Researcher: A tryptophan sits on a loop between two lysine-bearing stretches of this site on NrdR, a bacterial transcriptional repressor. The binder is a nanobody, numbered sequentially along its chain.

Target: MGGACEYEFELKNMRCPYCGNENSTVLESRSTGDSGEVRRRRECLKCKKRFTTYEKVGNIDLKVEKRSGELEEFSRDKLERGIQKACWKRGISEEEIESVVDEIEMKLLNRKSTTVKSTDIGKLVLTRLRKIDGVAYLRFASVYLDVDNLRDFKAVMEELEIKKAN

Starting nanobody: QVKLEESGGGLVQAGGSLRLSCAASGSTSGINVMGWFRQAPGKEREFVADIWLKSGSTYYADSVKGRFTIYRDNYKNTVYLQMNSLKPEDTAVYYCNAYEFRDFSDYWGQGTQVTVSS

Modelled complex:
Amino acid sequence: MGGACEYEFELKNMRCPYCGNENSTVLESRSTGDSGEVRRRRECLKCKKRFTTYEKVGNIDLKVEKRSGELEEFSRDKLERGIQKACWKRGISEEEIESVVDEIEMKLLNRKSTTVKSTDIGKLVLTRLRKIDGVAYLRFASVYLDVDNLRDFKAVMEELEIKKAN
Amino acid sequence: QVKLEESGGGLVQAGGSLRLSCAASGSTSGINVMGWFRQAPGKEREFVADIWLKSGSTYYADSVKGRFTIYRDNYKNTVYLQMNSLKPEDTAVYYCNAYEFRDFSDYWGQGTQVTVSS
């Protein structure tokens, strides 16, 4: 029945913020930024007022194996927060941090396995931070690699300097 | 699993002091950073201060620098926020946060109310 298709399509529309009607038409769609977020301009079919909605990928279908062996759903927000802490007061923009997180997510989604070790995620973070800011790299490396003496710090700094020369 | 328990909030006059504490329990050996965020009514949660447990390094939001001091207990997974020279704009719910880089895990307390009266 054609009505069933129309009802299912209408039930998937965004609720109007002015009158609560669930049926709206999309007037325009545009990509925003590098995150793949889609901005849509909508018009309510009941009250005819226009509003903007944003659509983005929710959770990625990925499990993280913690160092304990426990599995947890991947969380973009938790990853981003760790990178933000390492970048505190370094003059690194939020957009740059979001780009790093996006790149890591893309690499993780393109793996054959839907499970990744937290240690492998940390290696991806170190690789990206090395290119962006040496101090942020050192901050992250110090806690991620359990660096606790001068000799280990020297080794980390030497690796950073080699990458800069390339 | 890590559990965070805040205490020390309350009502205080402007210019006064409070000390917040946050005790971490459970699987705490992996925690790298502990700190505080706050949220005033109608505002977004904002960073206040944190301490990196291994190095002892501390970081502060500009709005609290010089007035607040974060520090840790030598024997416990407990951090403190000494809040001096309190202002009415410091009124908020203060949340303890703990972060573990190795597993990209963060943990939040339930929050404790701080109210600074004129």
């Amino acid at each position: 029945m054609g009505g069933a298709c129309e009802y299912e399509f209408e039930l998937k529309n965004m609720r109007c913020p002015y009158c609560g009607n669930e049926n709206s038409t999309v007037l325009e769609s545009r990509s925003t930024g590098d995150s793949g977020e889609v901005r849509r301009r909508r018009e309510c079919l009941k009250c005819k007022k226009r509003f903007t909605t944003y659509e983005k990928v929710g959770n990625i279908d990925l499990k993280v194996e913690k160092r304990s062996g426990e599995l947890e759903e991947f969380s973009r927000d938790k990853l981003e927060r760790g990178i933000q802490k390492a970048c505190w007061k370094r003059g690194i923009s939020e957009e740059e941090i979001e780009s790093v997180v996006d790149e890591i997510e893309m690499k993780l989604l393109n793996r054959k396995s839907t499970t990744v070790k937290s240690t492998d995620i940390g290696k991806l973070v170190l690789t990206r931070l090395r290119k962006i800011d040496g101090v942020a790299y050192l901050r992250f490396a110090s806690v991620y690699l359990d660096v606790d003496n001068l000799r280990d710090f020297k080794a980390v700094m030497e690796e950073l300097e080699i990458k800069k020369a390339n | 699993q890590v559990k965070l328990e805040e205490s020390g909030g309350g009502l205080v006059q402007a210019g006064g002091s409070l000390r917040l504490s946050c005790a971490a329990s459970g699987s705490t050996s992996g925690i790298n950073v502990m700190g505080w965020f706050r949220q005033a009514p109608g505002k977004e949660r904002e960073f206040v201060a944190d301490i990196w447990l291994k190095s002892g390094s501390t970081y502060y939001a500009d709005s609290v620098k010089g007035r607040f001091t974060i520090y840790r207990d030598n024997y416990k997974n407990t951090v403190y926020l000494q809040m001096n020279s309190l202002k009415p704009e410091d009124t908020a719910v203060y949340y303890c946060n703990a972060y573990e880089f190795r597993d990209f895990s963060d943990y939040w307390g339930q929050g404790t109310q701080v109210t600074v009266s004129s």

Where do they meet?

Modeller: The nanobody's CDR2 lies against that tryptophan, target W88, and nearby K85 and R139. CDR3 reaches between target helices and toward K66 and R67. Structures and binding effects alike are computed, not measured, and may be mistaken.

Researcher: The first trial is D103L/F104M. Binder D103 hydrogen-bonds to target S118 and the R67 backbone, while F104 nestles among L79, I121, G122, V125 and F140. What happens?

Modeller: It is computed to be strongly unfavorable, with no reliable binding pose. Losing polar anchoring and an aromatic pocket filler together may be too much.

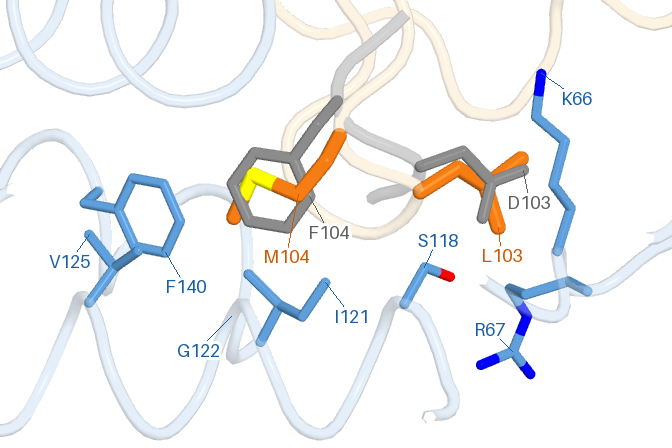
D103L/F104M near target K66, R67, S118 and F140, with old side chains gray, new ones orange and target residues blue. These views use one predicted model apiece and draw its polar contacts as dashes; the discussion ignores those that don't recur across predictions.

Researcher: And F101L/R102F? F101 touches target G82, K85, F140 and V143; R102 lies beside R67 and salt-bridges D146.

Modeller: That comes out behind in the prediction. L101 loses target K85, and F102 gains T119 and Y144 but cannot pair with D146. Either loss could matter.

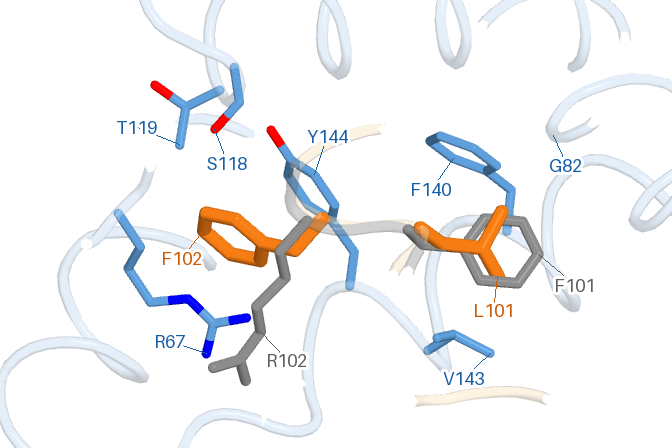
F101L/R102F with target R67, F140, V143 and Y144.

Researcher: What about S57E/F104W? S57 has no lasting contact, and F104 occupies that hydrophobic pocket.

Modeller: The pair is computed to be favorable and becomes the working design. E57 salt-bridges target R139. W104 keeps the pocket contacts and hydrogen-bonds to the S118 backbone. Charge pairing and fuller packing are both plausible contributors.

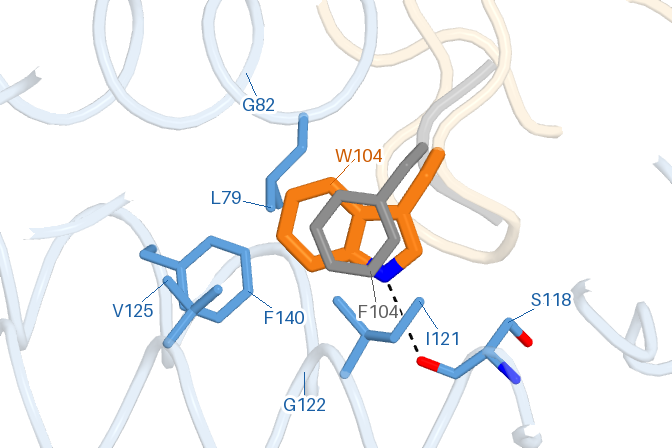
F104W among target L79, S118, I121, V125 and F140.

Researcher: Next is W52R/R102Q. W52 rests on target K85, A86, R139 and V143; R102 now contacts R67 and S118.

Modeller: The prediction is about level, so neither swap is kept. R52 and Q102 hydrogen-bond to the backbones of target K85 and Y144, respectively, perhaps offsetting the lost tryptophan packing.

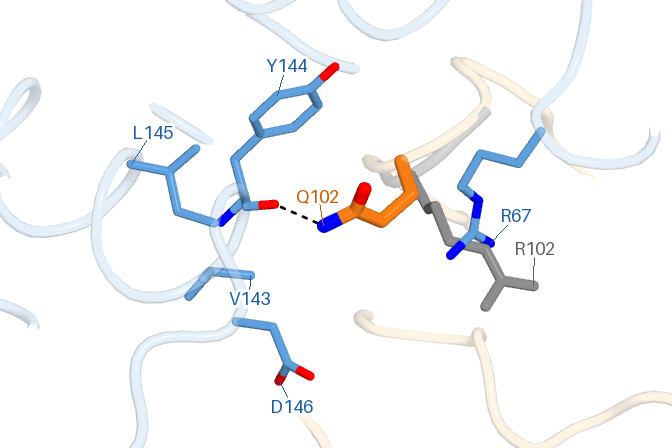
R102Q near target R67, Y144 and D146.

Researcher: How about N97S/R102G? N97 only grazes target K85, and R102 still lies against R67.

Modeller: It comes out far behind in the prediction. S97 has no stable contact, G102 just brushes target V143, and binder D50 loses its salt bridge to K85. Glycine may also loosen CDR3.

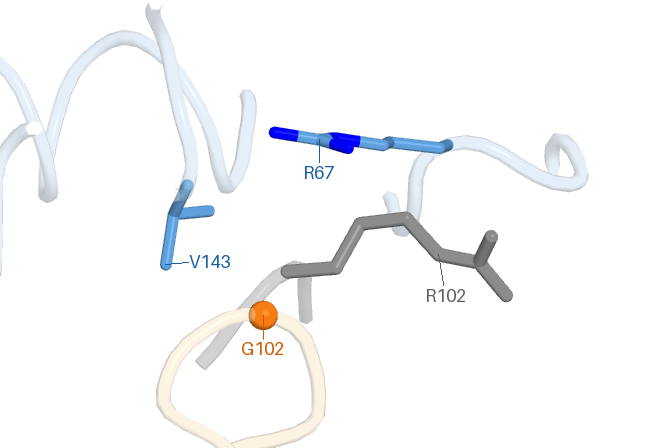
R102G with target R67 and V143.

Researcher: Take W52R/Y99F/R102Q. That repeats the earlier pair and changes Y99, which touches target K78, R81, G82 and K85 and hydrogen-bonds to the K78 backbone.

Modeller: This comes out ahead in the prediction, and all three swaps join the working design. R52 bonds to the target's K85 backbone and leans on W88, despite nearby R139. Q102 bonds to the Y144 backbone, and F99 rests on G82 and K85. Since the pair alone was neutral, Y99F appears to make the difference in this setting, though its reduced contacts don't explain why.

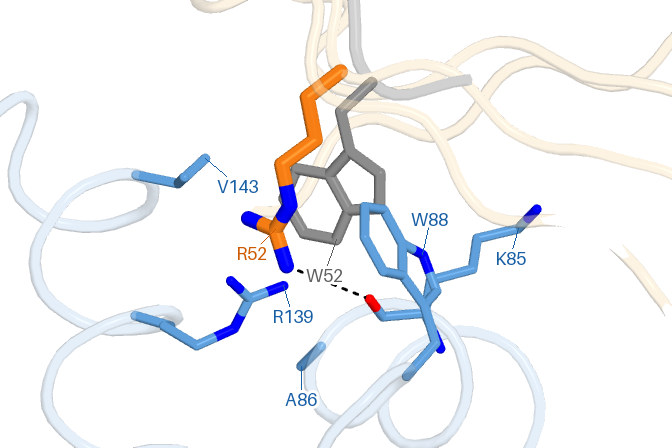
W52R beside target K85, W88 and R139.

Researcher: And L53P/D106E? L53 has no consistent target contact; D106 touches target K78 and salt-bridges R81.

Modeller: The result is computed to be favorable, and both carry forward. E106 keeps those contacts and also lies along target R81, while W104 gains a backbone hydrogen bond to K78. Glutamate's reach may help, or P53, still without contacts, may stiffen CDR2.

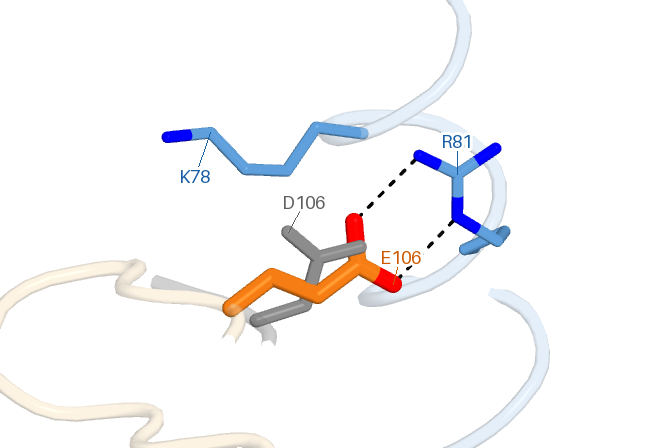
D106E with target K78 and R81.

Researcher: Then F99Y/W104F. F99 touches target K78, G82 and K85. W104 fills the pocket, now including G82 and I83, and its backbone bonds to K66 and K78.

Modeller: In the prediction, it comes out behind. Y99 adds hydrogen bonds to the target backbone, but F104 loses G82, I83 and its backbone bonds. The smaller ring probably fills the pocket less well, though the tyrosine may cost something too.

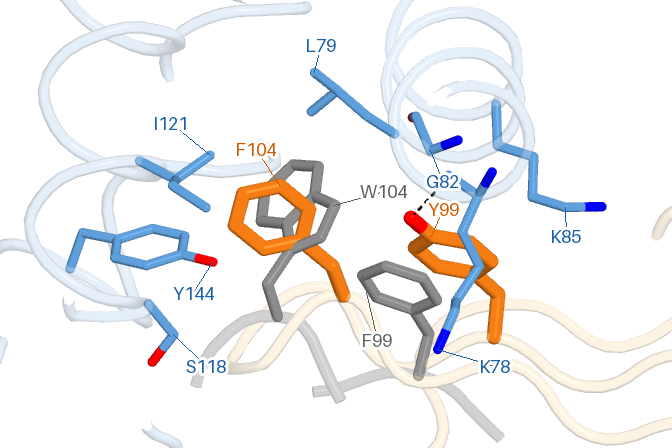
F99Y/W104F near target K78, L79, G82 and I121.

Researcher: What of R52G/E106D? R52 contacts target K85 and W88; E106 lies against K78 and R81.

Modeller: That is computed to be unfavorable. G52 scarcely reaches target W88, and D106 keeps the R81 salt bridge with less packing. Both shorter residues give up contact, so either could be responsible.

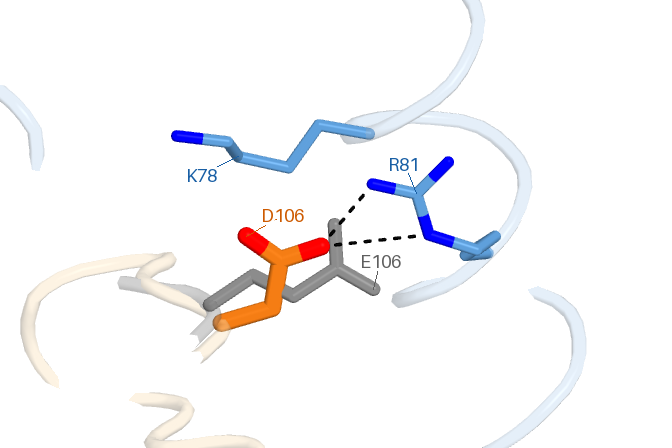
E106D beside target K78 and R81.

Researcher: And Y59V/F99V? Y59 covers target W88 and K89, while F99 lies over K78, G82 and K85.

Modeller: It comes out well behind in the prediction, and no dependable pose emerges. Valines probably cannot cover the surfaces those rings do.

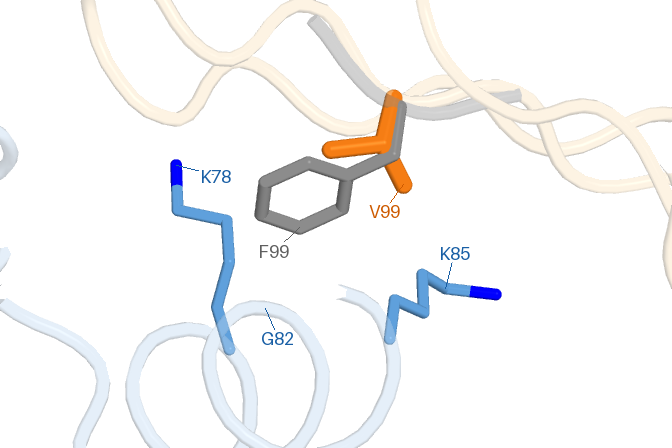
F99V laid onto the earlier design's pose, with target K78, G82 and K85.

Researcher: Consider Y59N/S105F. Y59 again starts on target W88 and K89, and S105 hydrogen-bonds to K66.

Modeller: The combination is computed to be unfavorable. N59 hydrogen-bonds to target W88 but leaves K89, and binder D50, R52 and E57 lose their packing on W88. F105 touches K66 without the hydrogen bond. Weaker cover around the tryptophan is one possible cause.

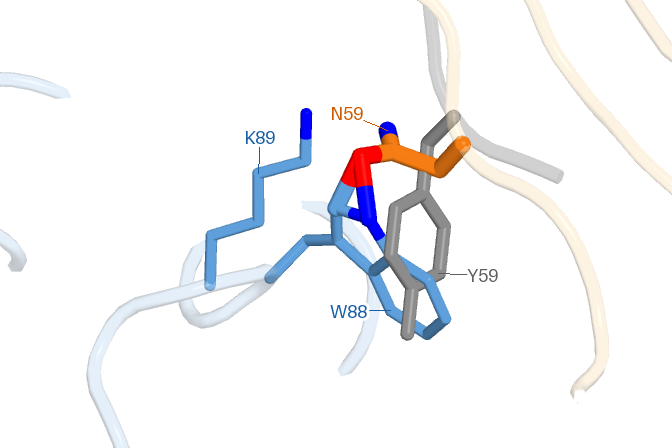
Y59N with target W88 and K89.

Researcher: What about E57S/Q102K? E57 touches target W88 and salt-bridges K89 and R139; Q102 hydrogen-bonds to R67 and the Y144 backbone.

Modeller: The predicted result is essentially unchanged, and the working design stays. S57 keeps only target W88, while K102 keeps the Y144 bond and pairs with D146. The new charge pairing may compensate for what is lost.

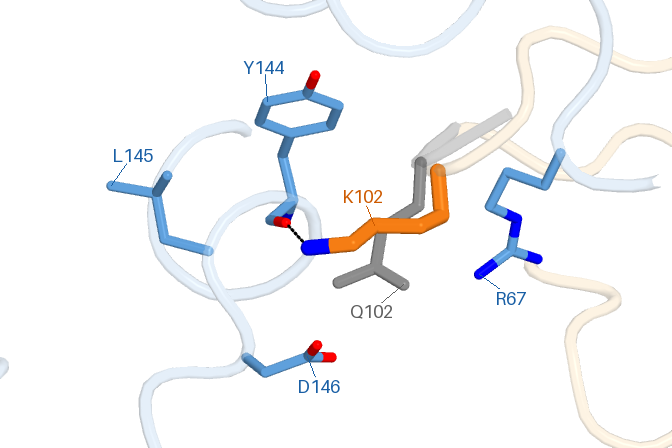
Q102K near target R67, Y144 and D146.

Researcher: Now F101M/D103N/S105D. F101 touches target G82, K85, A86, F140 and V143. D103 contacts K66, R67 and S118, and S105 bonds to K66.

Modeller: These come out behind in the prediction. D105 salt-bridges target K66, but N103 lets go of it, and M101 trades G82 and F140 for Y144. The new bridge apparently cannot make up for the other changes.

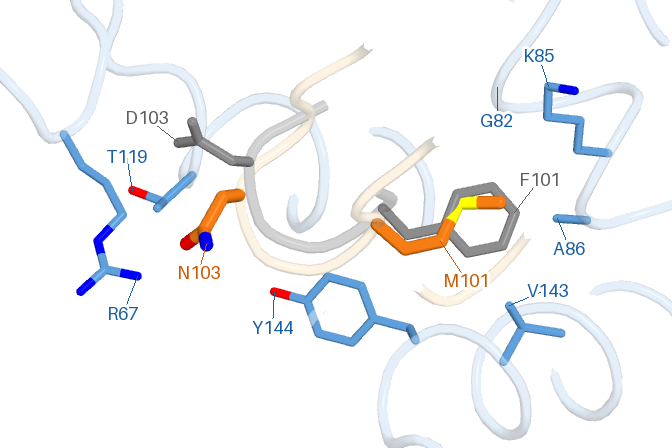
F101M/D103N with target R67, K85, V143 and Y144.

Researcher: And E57R/F99Y/W104F? E57 pairs with target K89 and R139, F99 lies over G82, and W104 fills the pocket.

Modeller: This is computed to be heavily unfavorable. Y99 and F104 behave much as before, while R57 holds no lasting contact. The drop exceeds that of F99Y/W104F alone, suggesting that target K89 and R139 repel an arginine here.

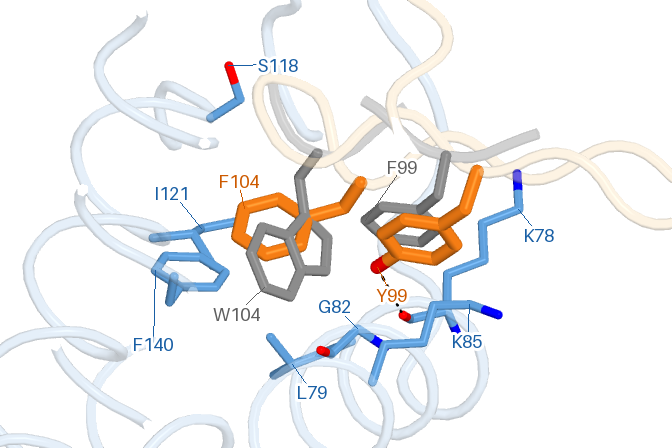
F99Y/W104F among target K78, L79, K85 and F140.

Researcher: How does V33T/R52L/D103L fare? V33 and R52 both contact target K85 and W88; D103 bonds to K66, R67 and S118.

Modeller: The prediction has it come out far behind. T33 hydrogen-bonds to target K85 but leaves W88, and L52 merely skims R139. L103 touches R67, bonding to S118 only through its own backbone. Leucine's inability to replace aspartate's hydrogen bonds would fit both D103L results, though neither isolates it.

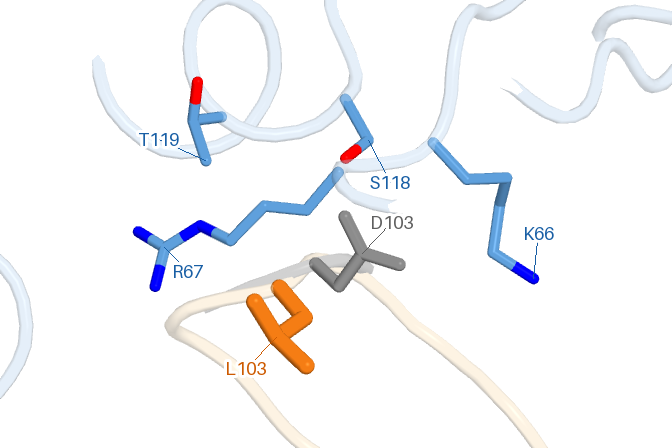
D103L beside target K66, R67 and S118.

Researcher: What about F99Y/F101Q? These neighboring rings both touch target G82 and K85, with F101 extending to A86, F140 and V143.

Modeller: The change is computed to be sharply unfavorable. Y99 bonds to the target's K78 backbone and Q101 to that of F140, but Q101 loses G82, K85 and A86. A polar amide probably suits this largely nonpolar patch poorly, although F99Y may contribute.

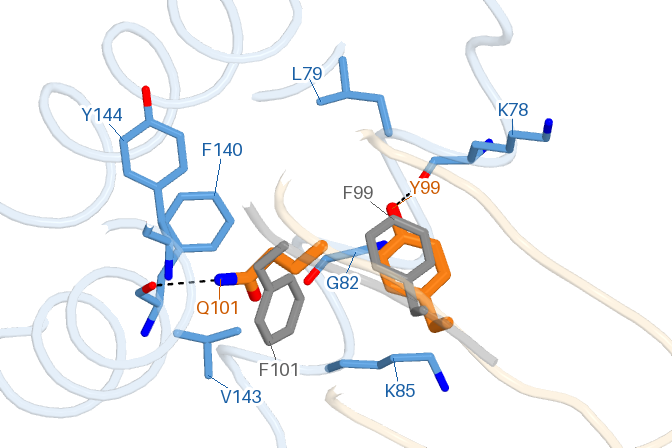
F99Y/F101Q near target G82, K85, F140 and V143.

Researcher: And E57S/W104F/E106D? E57 pairs with target K89 and R139, W104 sits in the pocket, and E106 lies along R81.

Modeller: It comes out a long way behind in the prediction, without a trustworthy pose. Shortening side chains in separate parts of the interface may remove too much support at once.

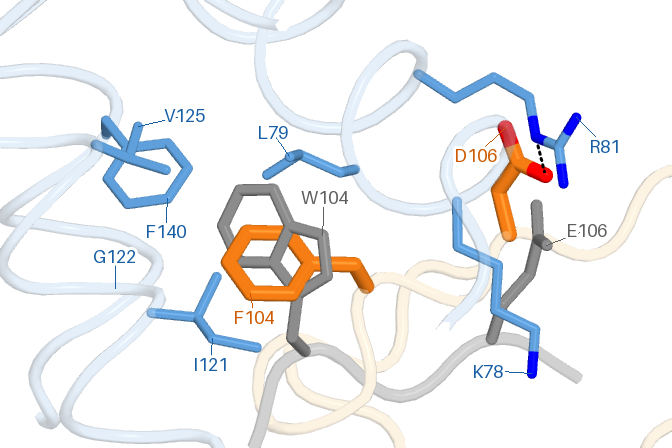
W104F/E106D with target K78, R81, I121 and F140.

Researcher: Which design is best overall?

Modeller: The working design from the seventh trial, carrying W52R/L53P/S57E/Y99F/R102Q/F104W/D106E. It comes out far ahead of the start in the prediction, with a confidently modelled interface.

Final nanobody: QVKLEESGGGLVQAGGSLRLSCAASGSTSGINVMGWFRQAPGKEREFVADIRPKSGETYYADSVKGRFTIYRDNYKNTVYLQMNSLKPEDTAVYYCNAFEFQDWSEYWGQGTQVTVSS

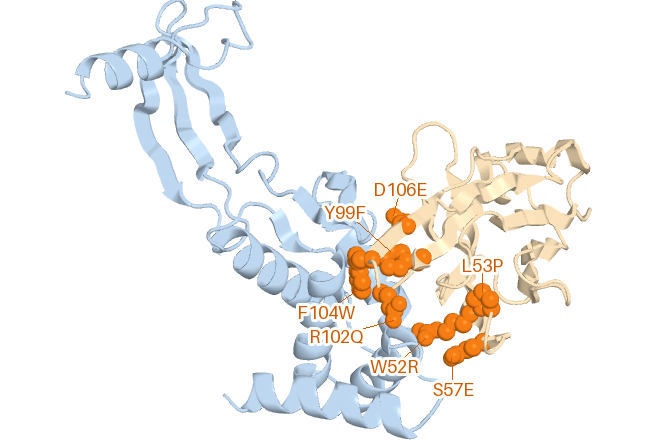
The final complex, with the target pale blue, the binder pale orange and side chains differing from the start as orange spheres.

Researcher: So what does this target want from a binder?

Modeller: The predictions favor an aromatic core in CDR3: tryptophan at 104 in the pocket lined by target L79, I121, V125 and F140, and phenylalanines at 99 and 101 over G82 and K85. Around it they favor acids facing the target's positive charges, with binder D50 at K85, E57 at K89 and R139, D103 near K66 and R67, and E106 at R81. Binder V33, R52 and Y59 cover target W88, and position 102 seems to accept long polar side chains.

They disfavor smaller or polar replacements for the rings, leucine at 103, glycine at 52 or 102, and arginine at 57. Because swaps came in groups, most of these single-position preferences remain inferences.